Substitutions in a nanobody modeled against a Bradyrhizobium DUF1488 family protein

The target is a DUF1488 family protein from Bradyrhizobium sp., possibly a single domain of it. The site is a helix end and the loop that follows, with strands nearby. The binder is a 124-residue nanobody, numbered sequentially along its chain. All structures here are models, so every effect on binding is a prediction, not a measurement.

Target sequence: MLTAGQFQDYDFNRMVVRFTMKNDEASVACAISTDAMDALEGSSRTPPDQREQQFLRLLDRIETRAAQKFSAVELEGNPPGVILRAIDFRTPL

Starting nanobody: QVQLQESGGGLVQAGGSLRLSCAASGRTSSLTAMGWFRQAPGKEREFVAAIVLGIDYTYDADSVKGRFAISRDNAKNTVYLQMNSLKPEDTAVYYCAASSSASIRRTAETFNYWGQGTQVTVSS

Initially, the nanobody's CDR2 loop rests on target Phe70, Val73, Leu75 and Pro80, while CDR3 follows the target loop, making backbone hydrogen bonds with Leu75 and Gly77. Substitutions are always in the nanobody. Each step is compared with the reference, the best design so far.

Step 1 changes Thr32 to Asn in CDR1 and Ile55 to Pro in CDR2, and the variant is predicted to bind worse. In the reference, Thr32 grazes target Pro80 and Ile55 lies against target Phe70. No reliable pose emerges for the variant. Proline restricts the backbone and may distort CDR2, though its effect is not isolated.

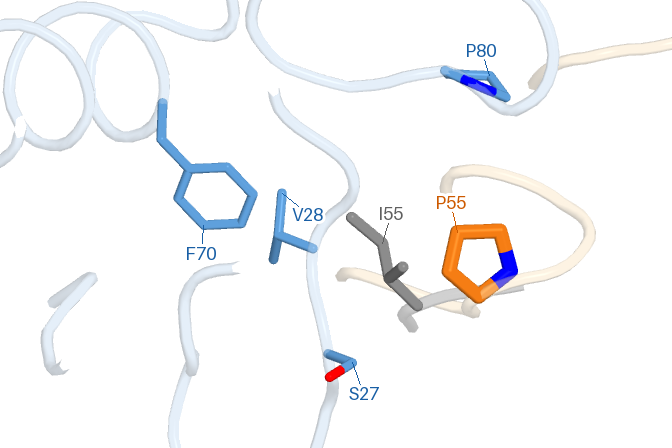
Ile55 to Pro near target Val28, Phe70 and Pro80, with the old side chain gray, the new one orange and target residues blue. Throughout, dashed lines are the polar contacts of just the one model drawn; the discussion ignores those that don't recur across predictions.

In step 2, Val52 to Ala in CDR2 with Ser103 to Arg in CDR3 underperforms in silico. Val52 sits against target Leu75 and Pro80, while Ser103 only skims Leu75 and Glu76. The new placement is uncertain, but alanine could leave a hydrophobic gap that an arginine near Glu76 does not offset.

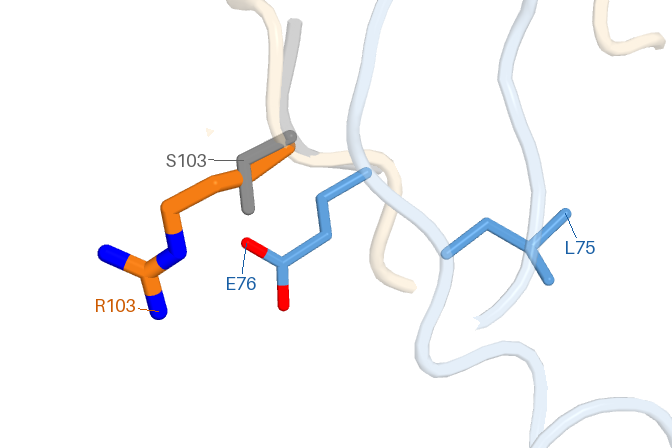
Ser103 to Arg beside target Leu75 and Glu76.

Step 3 pairs Tyr57 to Phe in CDR2 with Ser103 to Ala and is predicted to impair binding. Tyr57 leans on target Phe70 and hydrogen-bonds to its backbone. Both substitutions remove a hydroxyl, but without a dependable model of the complex, neither removal can be blamed.

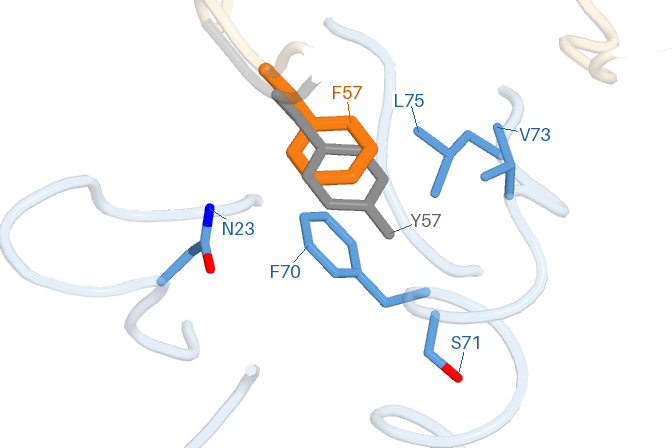
Tyr57 to Phe near target Phe70, Val73 and Leu75.

Step 4 combines Ile55 to Pro with Ala102 to Val in CDR3, and the pair is predicted to bind worse. Ala102 nestles against target Gly77, backbone bonded to backbone. The variant has no settled pose. Branching close to the backbone might disturb that pairing, although the proline could also be responsible.

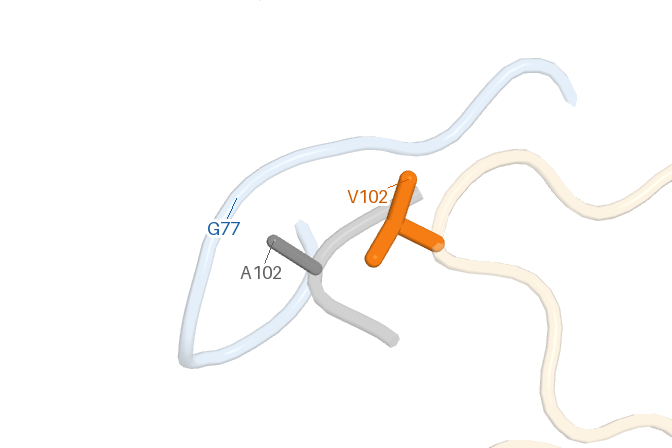
Ala102 to Val beside target Gly77.

Val52 to Tyr and Tyr59 to Phe, both in CDR2, together underperform in silico in step 5. Tyr59 normally covers target Val73. The variant cannot be placed with confidence, and one possibility is that tyrosine overfills the space Val52 occupies against target Leu75 and Pro80.

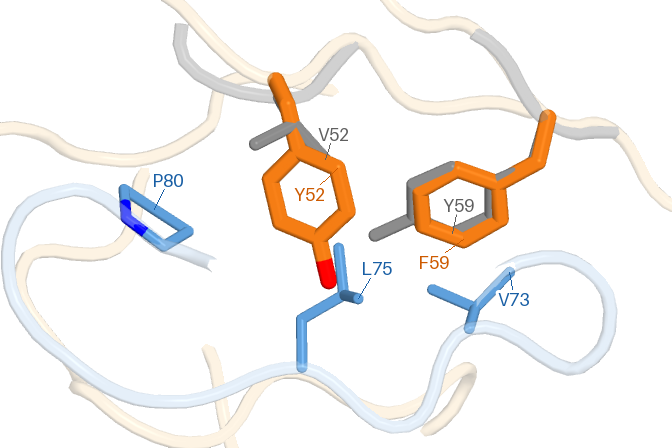
Val52 to Tyr and Tyr59 to Phe, laid onto the earlier pose, near target Val73, Leu75 and Pro80.

Step 6 introduces Tyr57 to Lys and, in CDR3, Arg105 to Asn, which are predicted to impair binding. Arg105 lies along target Glu74 and hydrogen-bonds to the Leu75 backbone. The new contacts are unresolved, but a charged lysine seems a poor substitute for a ring against nonpolar target Phe70.

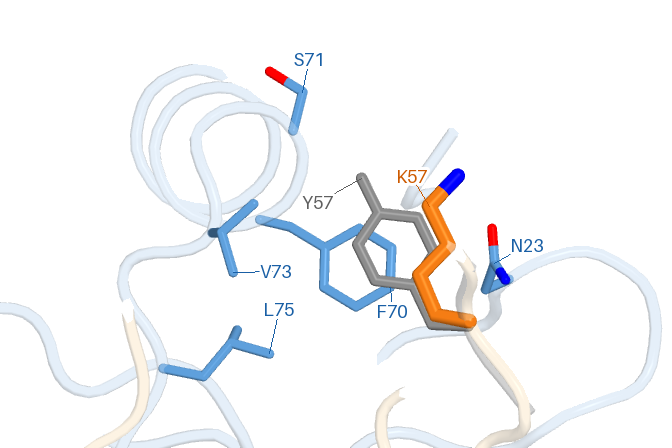
Tyr57 to Lys near target Phe70, Val73 and Leu75.

With Ile104 to Asp and Arg106 to Leu in CDR3, step 7 is predicted to bind worse. Ile104 pairs its backbone with target Leu75 and rests on Pro80, whereas Arg106 brushes Ser71, Ala72 and Val73. No convincing complex results. Burying an aspartate in this hydrophobic spot would plausibly be costly.

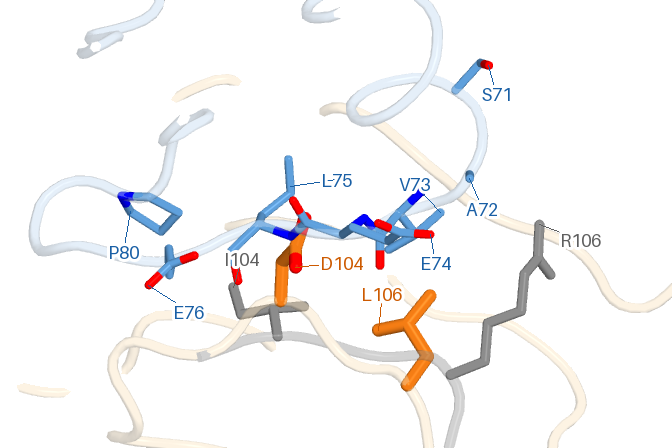
Ile104 to Asp and Arg106 to Leu, laid onto the earlier pose, near target Val73, Leu75 and Pro80.

Step 8, Ile104 to Leu with Arg105 to Asn, leaves predicted binding about unchanged. Leucine keeps the backbone bond to target Leu75 and the contact with Pro80. Asn105 gives up arginine's contacts with Glu74 and Leu75 and merely grazes Val73, suggesting that they are dispensable here. The starting design remains the reference.

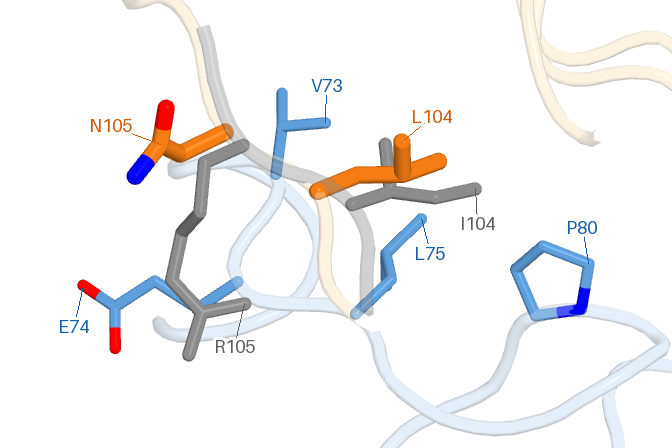
Ile104 to Leu and Arg105 to Asn near target Glu74, Leu75 and Pro80.

In step 9, Leu53 to Arg in CDR2 and Arg105 to Lys are predicted to impair binding. Leu53 has only a glancing contact with target Pro80, and the variant lacks a reliable pose. Since position 105 tolerated asparagine, the added charge at 53 is a reasonable but untested suspect.

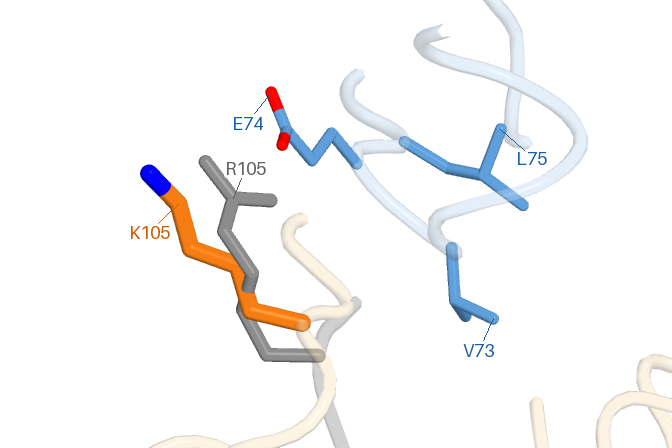
Arg105 to Lys near target Val73, Glu74 and Leu75.

Step 10 changes Ile55 to Thr and Ala102 to Pro and underperforms in silico. Its placement is uncertain. Threonine would bring a polar group toward target Phe70, and proline, which has no amide hydrogen, could upset the backbone pairing with target Gly77.

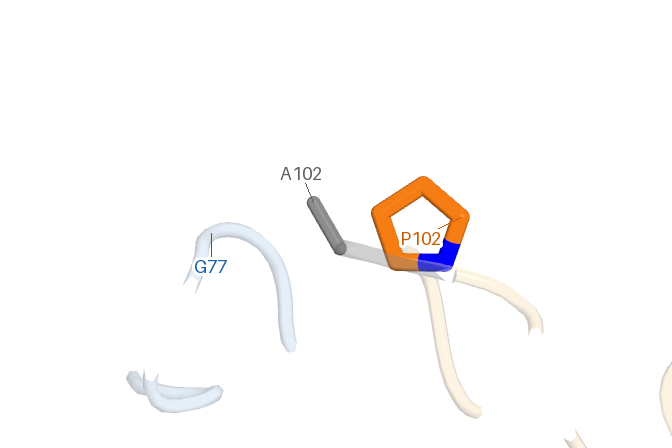
Ala102 to Pro beside target Gly77.

Step 11 changes Ala102 to Tyr and Ser103 to Tyr, and the variant is predicted to bind better. Tyr102 preserves the backbone bond and contact with target Gly77 and extends to Asn78. Tyr103 lies against Glu76, which serine scarcely reached. The broad rings probably cover more of the exposed loop, with hydroxyls suited to its polar surface. Both substitutions enter the reference.

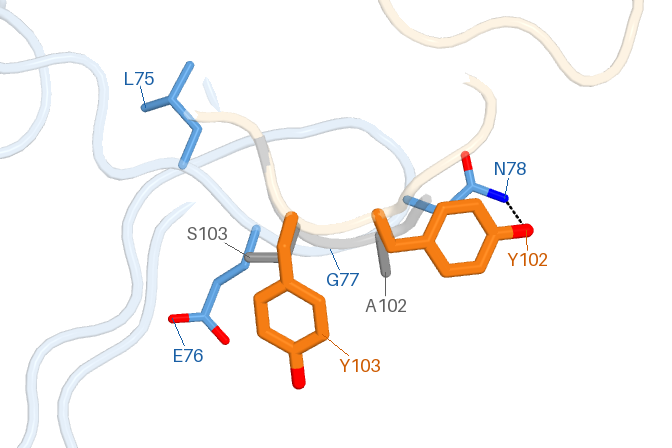
Ala102 to Tyr and Ser103 to Tyr near target Glu76, Gly77 and Asn78.

Arg105 to Asn and Arg106 to Tyr, tested in step 12, are predicted to bind far worse. In this reference Arg106 rests on target Val73, next to the Arg105 contacts with Glu74 and Leu75. No dependable pose survives. Given step 8, the change at 106, or losing both positive charges near an acidic loop, may matter more than Asn105 alone.

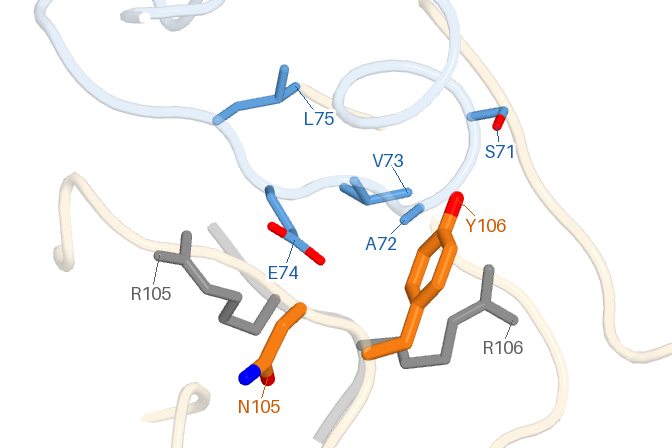
Arg105 to Asn and Arg106 to Tyr near target Val73, Glu74 and Leu75.

Step 13 combines Tyr57 to Phe with Ile104 to Leu and underperforms in silico. Phe57 stays on target Phe70 but cannot hydrogen-bond to its backbone. Leu104 retains the Leu75 bond and Pro80 contact, while nanobody Val52 loses touch with target Leu75. These losses, with nothing gained, may explain the decline.

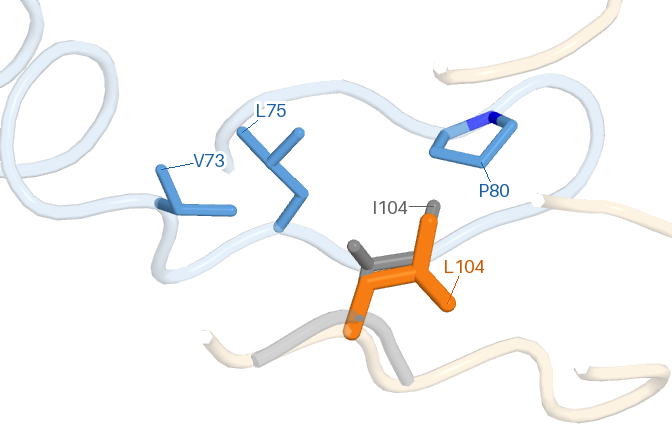
Ile104 to Leu near target Val73, Leu75 and Pro80.

In step 14, Tyr103 to Ser with Ile104 to Leu is predicted to impair binding severely. The ring against target Glu76 is removed, and the variant cannot be placed reliably. Because leucine preserved the contacts of position 104 earlier, losing Tyr103 seems the likelier cause.

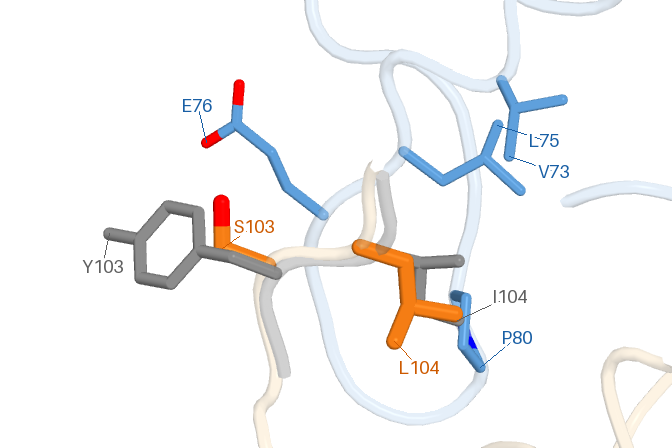
Tyr103 to Ser and Ile104 to Leu near target Leu75, Glu76 and Pro80.

Step 15 pairs Tyr57 to Phe with Ile104 to Phe and performs about as well as the reference in silico. Phe57 loses the hydrogen bond but touches target Leu75 as well as Phe70. Phe104 keeps its backbone bond and spreads over Leu75, Glu76 and Pro80. Nanobody Val52 leaves Leu75, and Ile55 shifts from Phe70 to Pro80. Only position 104 differs from step 13, so its larger ring appears to compensate. Neither substitution is kept.

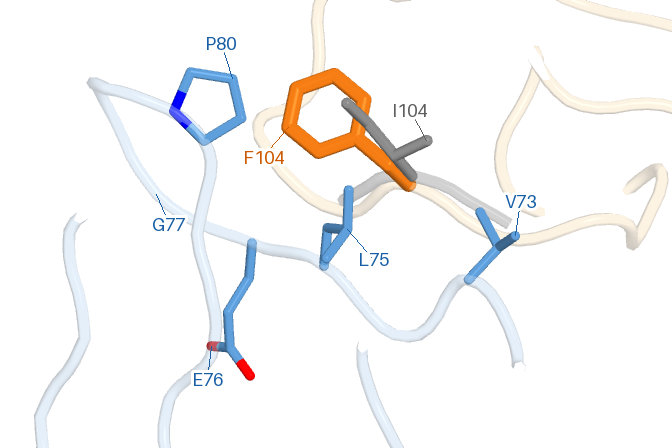
Ile104 to Phe near target Leu75, Glu76 and Pro80.

Ile55 to Val and Tyr57 to Leu are predicted to improve binding in step 16. Val55 holds target Phe70 and adds Val28, and the backbones of Val55 and nanobody Asp56 now hydrogen-bond to target Asn23. Leu57 contacts Phe70 and Val73. The Tyr57 hydrogen bond and the Val52 contact with target Pro80 are lost, but the smaller nonpolar side chains may let CDR2 settle against the strands. Both are carried forward.

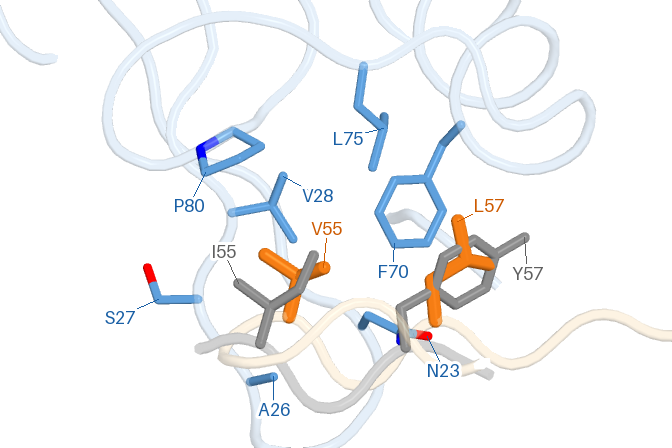
Ile55 to Val and Tyr57 to Leu near target Asn23, Val28 and Phe70.

Step 17, Leu57 to Ile with Tyr102 to Phe, is predicted to bind far worse. Leu57 spans target Phe70 and Val73, Tyr102 covers Gly77 and Asn78, and the variant has no credible pose. Altered branching or the missing hydroxyl could matter, but the contacts do not explain so large a drop.

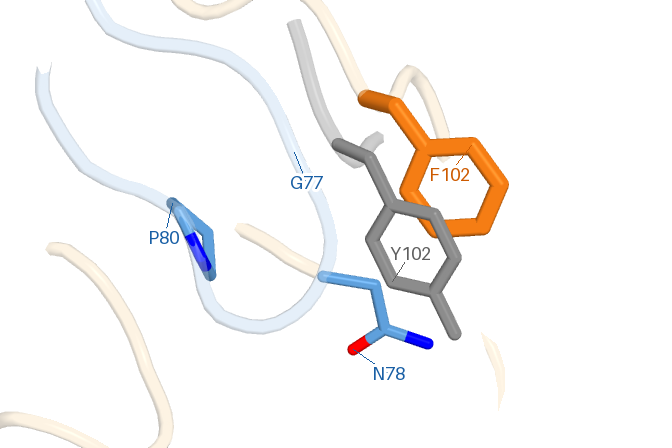
Tyr102 to Phe near target Gly77, Asn78 and Pro80.

Step 18 changes Tyr102 to Ala and Tyr103 to Ser and underperforms greatly in silico. Ala102 keeps its hold on target Gly77 but misses Asn78, and Ser103 only skims Leu75 and Glu76. Nanobody Ile104 loses side-chain contact with Leu75 and Arg105 releases Glu74 and Leu75, although Val52 regains Pro80. This reversal of step 11 suggests that the tyrosine pair also steadies neighboring CDR3 residues.

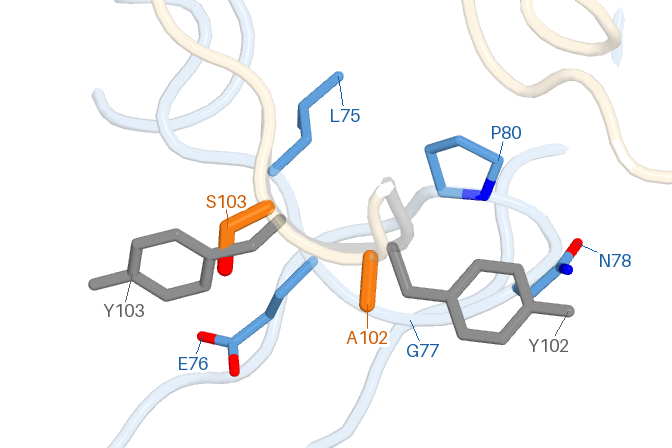
Tyr102 to Ala and Tyr103 to Ser near target Glu76, Gly77 and Asn78.

In step 19, Thr32 to Asn with Ala108 to Glu in CDR3 outperforms the reference in silico. Asn32 rests on target Pro80, as Thr32 does in this reference, and neither residue at 108 contacts the target steadily. Nanobody Ile104 loses some packing against target Leu75. The contacts do not explain the gain. Both substitutions are kept.

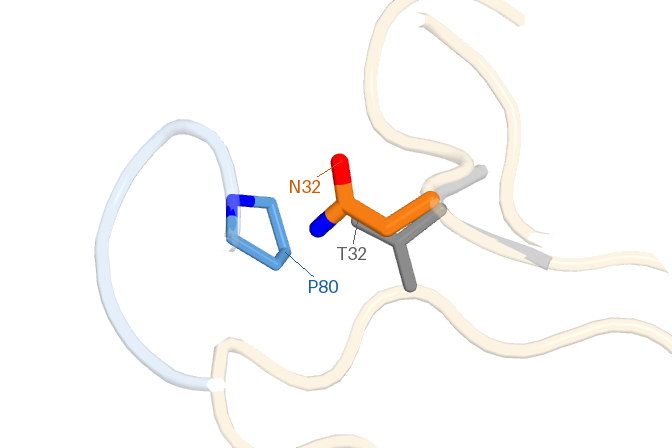
Thr32 to Asn beside target Pro80.

The step 19 design is the best overall, carrying Asn32, Val55, Leu57, Tyr102, Tyr103 and Glu108. It has a confidently modeled interface and is predicted to bind far better than the start.

Final nanobody: QVQLQESGGGLVQAGGSLRLSCAASGRTSSLNAMGWFRQAPGKEREFVAAIVLGVDLTYDADSVKGRFAISRDNAKNTVYLQMNSLKPEDTAVYYCAASSSYYIRRTEETFNYWGQGTQVTVSS

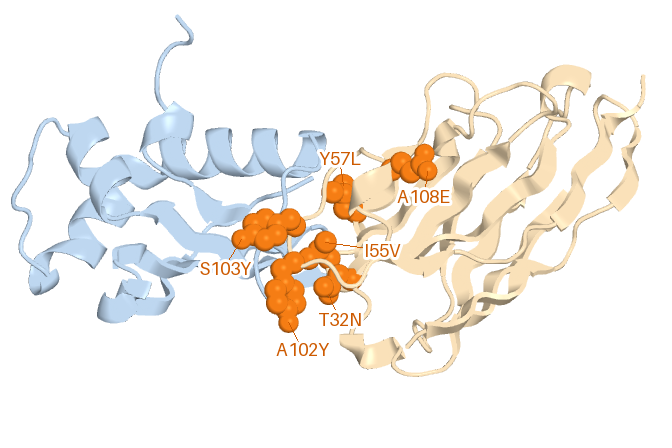
The final complex, with the target pale blue, the nanobody pale orange and side chains that differ from the start as orange spheres.

The predictions favor a binder that grips the target's hydrophobic patch while following its loop backbone. In CDR2, this means compact nonpolar side chains: Val52 on target Leu75, Val55 on Val28 and Phe70, and Leu57 on Phe70 and Val73. Tyr59 also covers Val73, and the CDR2 backbone bonds to Asn23. In CDR3, they favor tyrosines at 102 and 103 over target Glu76 to Asn78, a hydrophobic residue at 104 against Pro80, and intact backbone pairing with Leu75 and Gly77. Arginines at 105 and 106 are the safer choice beside target Glu74 and Val73, although 105 can tolerate asparagine.

The predictions disfavor proline at 55 or 102, charge at 57 or 104, large size changes at 52, and shrinking the tyrosine pair. Because substitutions were tested in pairs, these preferences are inferences about individual positions, and even conservative replacements need checking.